# Antibody mutations at the interface with a YolD-like protein

The target is a YolD-like family protein from Lachnospiraceae. Its binding site comprises an acidic helix bearing hydrophobic residues, together with neighboring strands and loops.

Target sequence: MASADDAAQFMPFAALKGFEEALRAKERIIVDKVELSEDALDYLDYQLSIIKVGDMVEAIYYDDDAYVKISGLVSRINTKAKYITIVKTDVSFDDIRELRF

Starting antibody Fv: VH: EVQLVESGGGLVQPGGSLRLSCAASGFPIIYSEMNWVRQAPGKGLEWVGEIRNGRDGDTTHYAESVKGRFTISRDDSKNSLYLQMNSLKTEDTAVYYCARYRYLDLDPRYKGGYTDPWGQGTTVTVSS VL: DIVMTQTPLSLSVTPGQPASISCKSSQSLYDEDEPDYLNWVLQKPGQSPQRLIYEVSNRDSGVPDRFSGSGSGTDFTLKISRVEAEDVGVYYCMQRRNPYTFGQGTKLEIK

A model of the two together, with the target as the first chain:
């Protein structure tokens, strides 16, 4: 089975110095948007294919000039407009770096 | 590079069995929706069936023409897809392709120079 | 199952002239939150199929802009504004809603 270590190959940005600590502290670190690898895009596509309204999720996504984390219930999945709504925040699929549920 | 290679075709009599294989490389098959599609000589494409890794494990679906006779399986450790064909009929004579379908096709970068693969096919002939 | 019906089943076209292929589904592919999952696939002589158009109107990488797709609901169209010799082959529409089904194919030939 693909382990959590295999899934970590989809998170090159998460290895940045201090990134995880800043997310935990909710500090905003200004960075450029990172292009996802082919493996990460395949995994994200798979995740979005099985996620359902009502799931409890955690997402790291690009918000203007920084990556931020949001956690909560999925209220809508709109594949036509290409966004997912977590709590009351619409997150574009193109801005998602990581999704856990 | 994403690649799919089918094998296992051959000549078989009606009522016989064959097992087709599809070796995938360049992507983990467990995260993909995998399909078998066939093409009878001089005819169009016909979807045969699918396997996907759902929330509660693998699910399979089959075209009505093969339901009960064909079984799709996947070996994630070998990154391979299989089609077990039983009770073969002359109507099953075709080139069999495996194909990956992605659910959303989310991102132009993802598809820019990167096309969902089809294999080259393997030929099954069911003839007395 | 959703039946996909293509017309015409065969086209013979003079180079430089337009071509148009219709694809009709037996059930609407419309959904409020999902695109119409309608693809166009080309199989050139002696080759495996390849996707040309996904989600009705989006061209895959490397597909010339003389190919365009349109439609919604149950009625979809592939147009080639100026047919070239390399365009010969069989064109299939395919729906990806559930379960996946193909149209019968349209053979395009040069007159």
């Amino acid at each position: 089975m693909a382990s959590a270590d295999d899934a970590a190959q989809f998170m090159p940005f998460a290895a940045l110095k201090g990134f995880e600590e800043a997310l935990r502290a909710k500090e905003r670190i200004i960075v450029d948007k990172v292009e996802l690898s082919e493996d990460a895009l395949d995994y994200l596509d798979y995740q979005l294919s099985i996620i359902k309204v009502g799931d409890m999720v955690e997402a790291i996504y690009y918000d203007d000039d920084a990556y931020v984390k949001i956690s909560g219930l999925v209220s809508r999945i709109n594949t036509k407009a290409k966004y997912i709504t977590i709590v009351k925040t619409d997150v574009s699929f193109d801005d998602i770096r990581e999704l856990r549920f | 590079e994403v690649q799919l290679v089918e094998s296992g075709g051959g000549l078989v009599q009606p009522g016989g069995s064959l097992r087709l294989s599809c070796a995938a490389s360049g992507f983990p098959i467990i995260y993909s929706e995998m399909n078998w599609v066939r093409q009878a000589p001089g005819k169009g494409l016909e979807w045969v069936g699918e396997i996907r890794n759902g929330r509660d494990g693998d699910t399979t679906h089959y075209a009505e023409s093969v339901k009960g006779r064909f079984t799709i399986s996947r070996d994630d450790s070998k990154n391979s897809l299989y089609l077990q064909m039983n009770s073969l009929k002359t109507e099953d004579t075709a080139v069999y392709y495996c194909a990956r379908y992605r659910y959303l096709d989310l991102d132009p970068r993802y598809k820019g120079g990167y096309t969902d693969p089809w294999g080259q096919g393997t030929t099954v002939t069911v003839s007395s | 199952d959703i039946v996909m019906t293509q017309t015409p089943l065969s086209l013979s076209v003079t180079p430089g002239q337009p071509a148009s292929i219709s694809c009709k589904s037996s059930q609407s592919l419309y959904d409020e939150d999902e695109p119409d999952y309608l693809n166009w696939v080309l199989q050139k002589p002696g080759q495996s199929p390849q996707r040309l158009i996904y989600e009705v109107s989006n061209r895959d990488s490397g597909v010339p802009d003389r190919f365009s797709g349109s439609g919604s609901g149950t009625d979809f169209t592939l147009k080639i504004s100026r047919v070239e010799a390399e365009d010969v082959g069989v064109y299939y529409c395919m729906q990806r809603r559930n379960p996946y089904t193909f149209g019968q194919g349209t053979k395009l030939e040069i007159k």

All structures and binding outcomes here are computational predictions, not measurements. Numbering is sequential along each chain; H: and L: mark the heavy and light chains, and unprefixed residues belong to the target.

Initially, CDR-H3 lies along the helix around D42 and D45, CDR-H1 and CDR-H2 meet Y46, and CDR-L1 contacts the stretch from R76 to K80. Each mutant is made from, and compared with, the best design so far, called the reference.

## H:N53K and L:D33Y

H:N53 hydrogen-bonds to Y46, while L:D33 forms a salt bridge with R76 and backbone hydrogen bonds with T79 and K80. The mutant ranks higher and becomes the reference. H:K53 rests against Y46, and L:Y33 covers R76 and N78 with its backbone bonds intact. Packing may compensate for the lost polar interactions, though neither mutation is isolated.

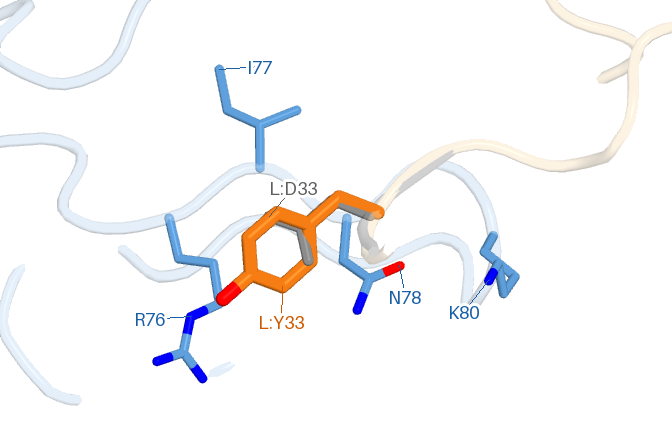
L:D33Y beside R76, N78 and K80, with the old side chain gray, the new one orange and target residues blue. Throughout, dashed lines are the polar contacts of just the one model drawn; the text goes by what most predictions agree on, which may be fewer bonds.

## H:K53Y and H:R109F

H:K53 contacts Y46, whereas H:R109 only grazes E35, L36, E38 and L41. Making both aromatic is computed to be strongly unfavorable. No reliable complex emerges; removing positive charges near an acidic surface may contribute.

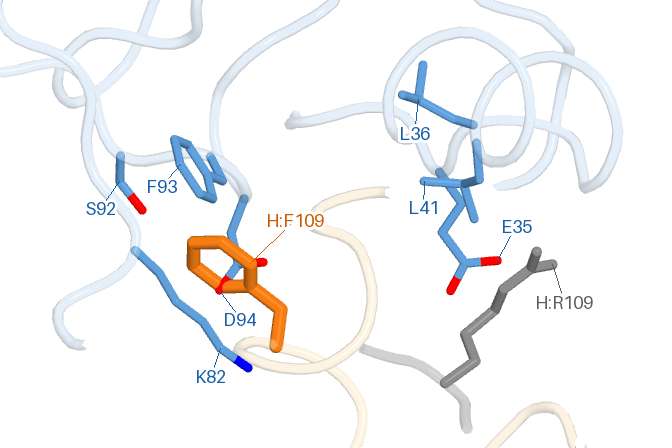
H:R109F overlaid on the reference pose, near E35, L36, L41 and D94.

## H:R102L and L:Y33M

H:R102 forms a salt bridge with D42, and L:Y33 lies against R76 and N78. The mutant ranks far lower and cannot be placed with confidence. Loss of the charge pair is a plausible but untested cause.

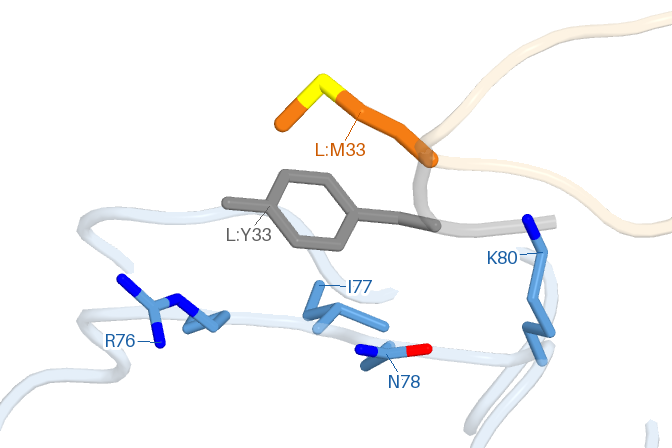
L:Y33M superimposed on the reference pose, near R76 and N78.

## H:G54S and L:Y33F

H:G54 brushes Y46 and I50, and the L:Y33 ring meets R76 and N78. These mutations are expected to hurt binding. H:S54 stays peripheral, and L:F33 keeps the ring packing but loses a hydrogen bond involving T79. That loss, or H:L106 parting from F93, may outweigh a new salt bridge between H:R109 and E38.

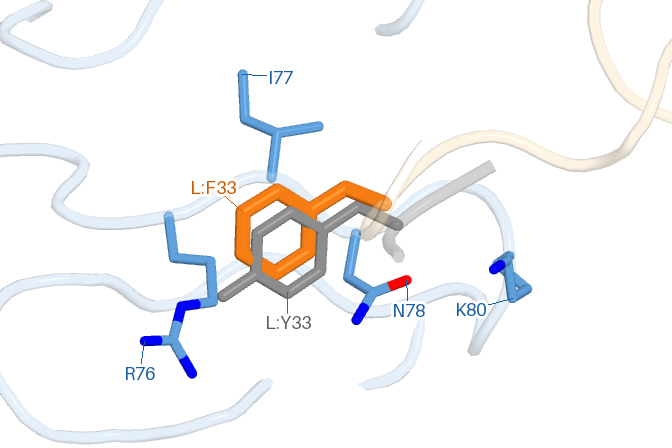
L:Y33F beside R76, I77, N78 and K80.

## H:R102K and H:Y110R

H:R102 pairs with D42, while H:Y110 has no stable contact in this reference. Predicted binding is essentially unchanged, and the reference stays. H:K102 retains only marginal contact, but H:R110 takes up the salt bridge, suggesting that D42 can accept a cation from either position.

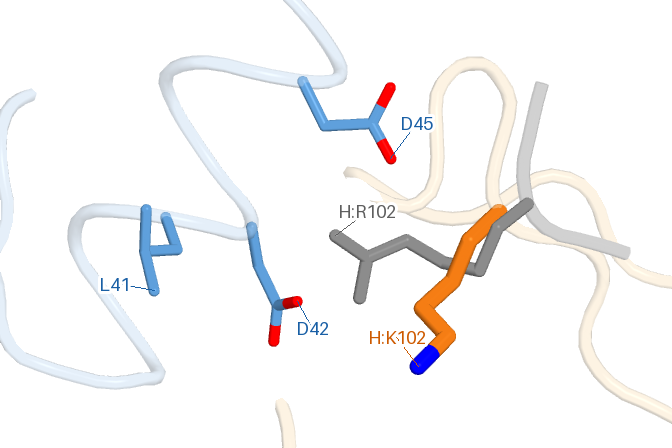
H:R102K near L41, D42 and D45.

## H:Y31H and H:L106K

H:Y31 lies against Y43 and Y46, and H:L106 sits among L44, D45, L48 and F93. The pair is predicted to impair binding severely. No dependable pose results, but placing lysine in a largely hydrophobic patch is probably costly.

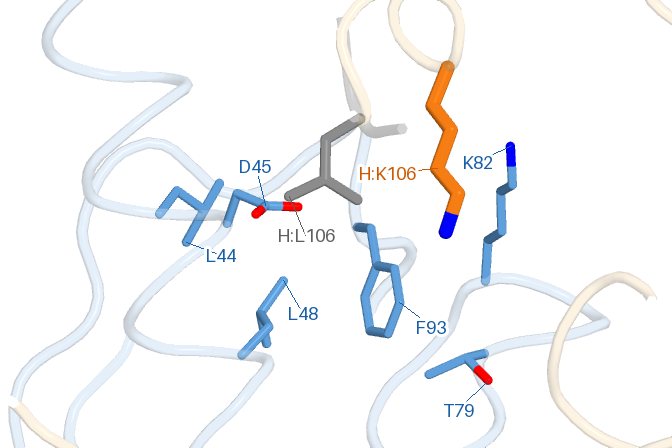
H:L106K overlaid on the reference pose, near L44, D45, L48 and F93.

## H:R102H and L:E34L

H:R102 supplies the salt bridge to D42, and L:E34 skims T79 and K80. This mutant ranks much lower, and its placement is uncertain. Histidine, shorter and mostly neutral, likely makes a poor partner for D42.

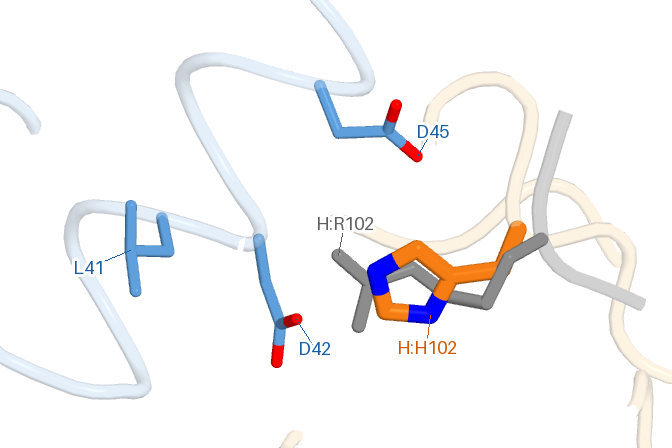
H:R102H near L41, D42 and D45.

## H:E33F and H:L106F

H:E33 has no persistent target contact, while H:L106 touches L44, D45, L48 and F93. The combination is computed to be strongly favorable and becomes the reference.

H:F33 now packs against S49. H:F106 gives up the hydrophobic patch and makes a backbone hydrogen bond to K82, while H:R102 gains contact with D45 and H:Y103 with T79. The benefit may come from replacing a carboxylate with a ring near the acidic helix, from rearranging CDR-H3, or from both.

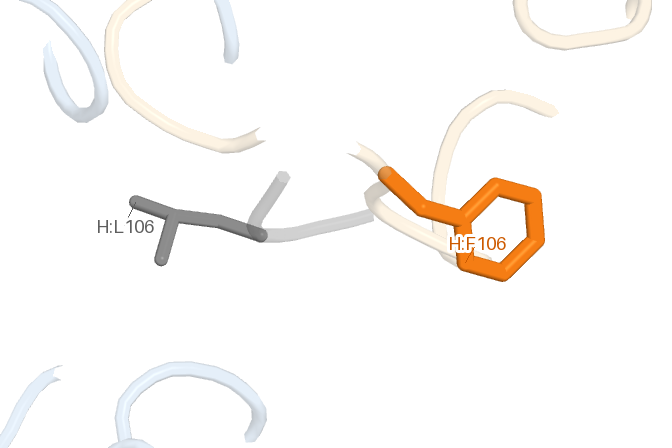
H:L106F, with the previous binder laid onto the new pose.

## H:Y110W and L:P35S

H:Y110 now contacts E38 and L41 and hydrogen-bonds to D42; L:P35 rests on T79 and K80. The mutant ranks lower. H:W110 keeps only L41, and the hydrogen bonds that L:S35 gains with T79 and K80 apparently do not make up for those lost at D42.

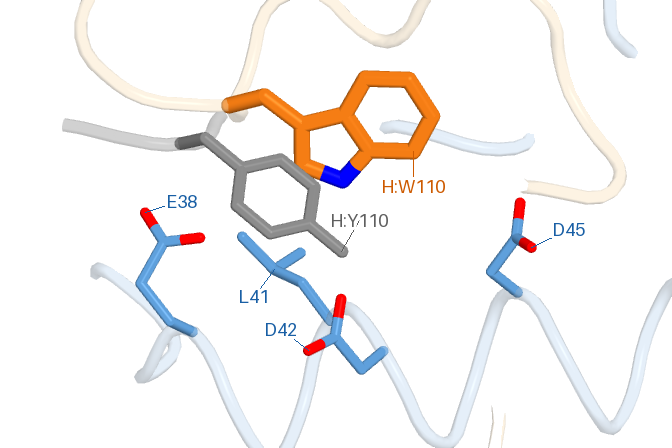
H:Y110W beside E38, L41 and D42.

## H:Y103F and L:E34V

H:Y103 lies across L48, S49 and T79, hydrogen-bonding to T79 and, through its backbone, to D45. L:E34 is at the fringe of T79 and K80. The change is computed to be about neutral and is not retained. H:F103 preserves the packing and backbone bond, and L:V34 remains marginal, so the hydroxyl appears dispensable.

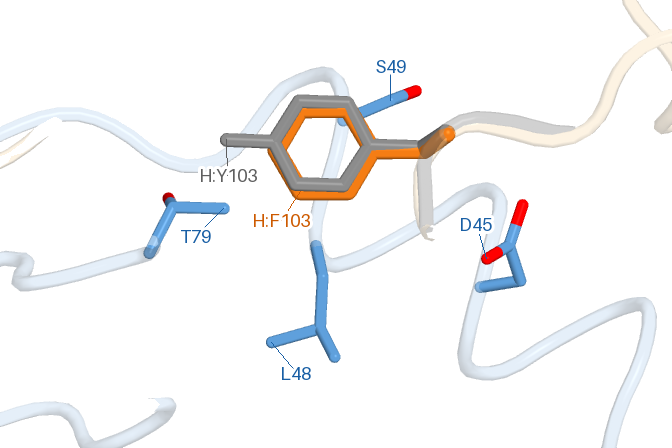
H:Y103F against D45, L48, S49 and T79.

## H:F33Y and H:R109K

H:F33 touches S49. H:R109 now lies against L41 and D94 and hydrogen-bonds to the backbone of F93 and I96. These conservative mutations are expected to hurt binding greatly. H:Y33 still meets S49, but H:K109 switches to a salt bridge with E38. Charge alone may not replace arginine's hydrogen-bonding geometry, although the added hydroxyl could also matter.

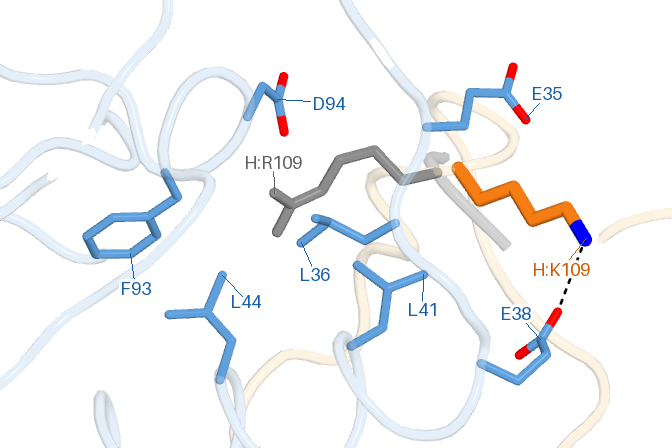
H:R109K among E38, L41, F93 and D94.

## H:P28H and H:R102K

H:P28 lightly contacts D39 and D42, while H:R102 pairs with D42 and leans on D45. The mutant ranks far lower. H:K102 keeps the salt bridge, yet the antibody shifts and H:R109 loses its bond to F93. The contacts do not reveal which mutation drives the movement.

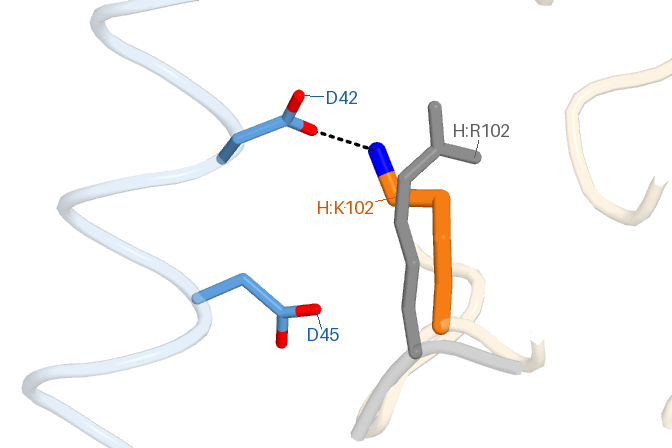
H:R102K beside D42 and D45.

## H:Y31F and H:R109N

H:Y31 contacts Y43 and Y46, and H:R109 reaches the backbone of F93 and I96. The pair is predicted to impair binding. H:F31 retains its aromatic neighbors, whereas H:N109 moves to E35 and L36. Asparagine is probably too short to reproduce the arginine's bonds.

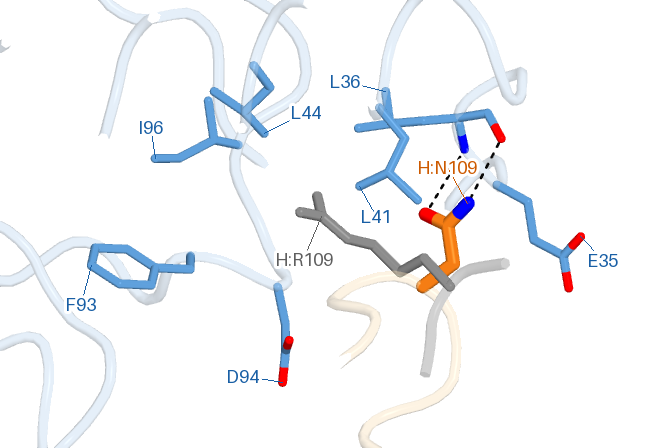
H:R109N near E35, L36, F93 and I96.

## H:Y103V and H:L104A

Both original residues make backbone hydrogen bonds to D45; H:Y103 also covers L48, S49 and T79, and H:L104 touches F93. Shrinking them is computed to be highly unfavorable. The backbone bonds survive, but their packing dwindles to S49, which suggests that side-chain bulk matters here.

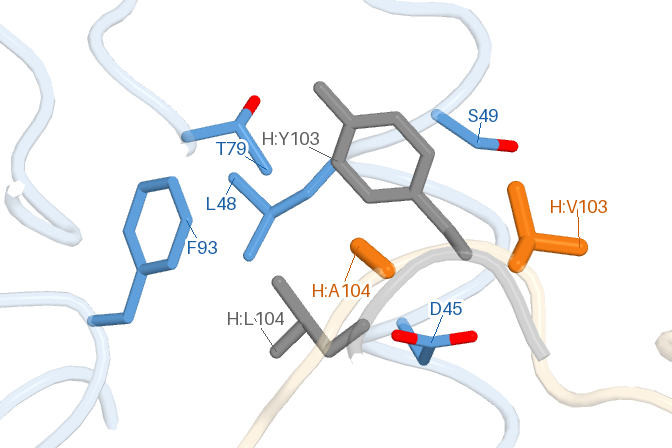
H:Y103V and H:L104A near D45, L48, S49, T79 and F93.

## H:Y103K and H:Y110W

Besides their packing, H:Y103 hydrogen-bonds to T79 and H:Y110 to D42. This mutant ranks lower. Both replacements maintain packing but lose those bonds. As with the earlier H:Y110W mutant, the missing interaction with D42 is a likely cost.

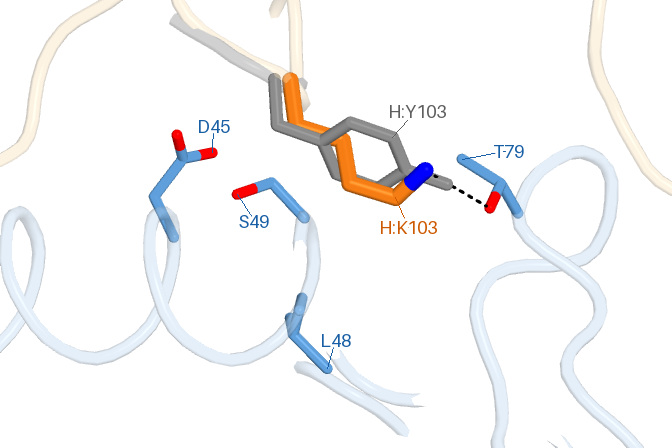
H:Y103K against D45, L48, S49 and T79.

## H:F106L and L:Y33D

H:F106 makes a backbone hydrogen bond to K82, and L:Y33 covers R76 and N78. Restoring the starting residues is expected to hurt binding. H:L106 returns to L44, D45 and F93, and L:D33 regains its salt bridge with R76. However, H:R102 and H:R109 lose packing and H:D107 trades its proximity to D94 for E38, so the overall loop arrangement may matter more than the recovered contacts.

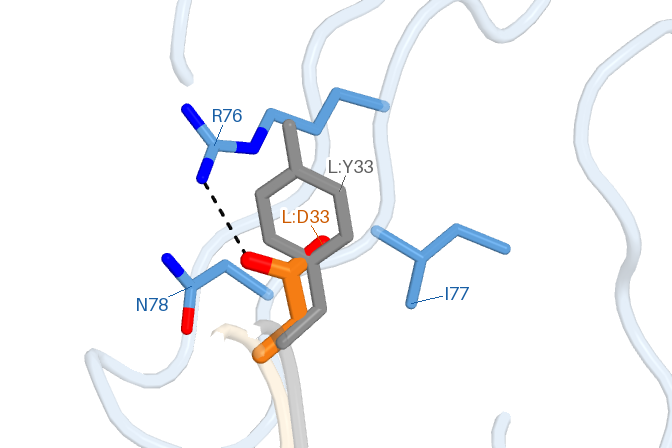
L:Y33D beside R76, I77 and N78.

## The final design and what the target favors

The best design carries H:E33F, H:N53K, H:L106F and L:D33Y. It ranks far higher than the start, with a confidently predicted interface.

Final antibody Fv: VH: EVQLVESGGGLVQPGGSLRLSCAASGFPIIYSFMNWVRQAPGKGLEWVGEIRKGRDGDTTHYAESVKGRFTISRDDSKNSLYLQMNSLKTEDTAVYYCARYRYLDFDPRYKGGYTDPWGQGTTVTVSS VL: DIVMTQTPLSLSVTPGQPASISCKSSQSLYDEYEPDYLNWVLQKPGQSPQRLIYEVSNRDSGVPDRFSGSGSGTDFTLKISRVEAEDVGVYYCMQRRNPYTFGQGTKLEIK

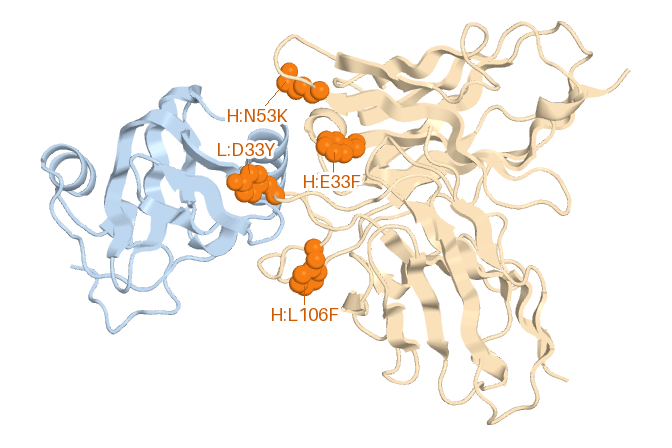
The final complex, with the target pale blue, the binder pale orange and side chains that differ from the start as orange spheres.

Along the acidic helix, the predictions favor a cation and a hydrogen-bond donor facing D42, supplied by H:R102 and H:Y110. At H:103 and H:104 they favor bulky residues that cover L48, S49, T79 and F93 while the backbone engages D45; tyrosine and phenylalanine both appear to serve at H:103. Arginine suits H:109, where it reaches the backbone of F93 and I96.

Around this core, the preferred design has aromatics at H:31, H:33, H:106 and L:33, and lysine at H:53. H:R55 pairs with D55 but is never varied. Because mutations come in pairs, individual preferences remain inferences.

The predictions argue against leaving D42 without a cation, placing lysine at H:106 or tryptophan at H:110, and shrinking H:103 and H:104 together. Even arginine-to-lysine exchanges warrant caution, since a mutant can keep or gain a salt bridge and still rank far lower.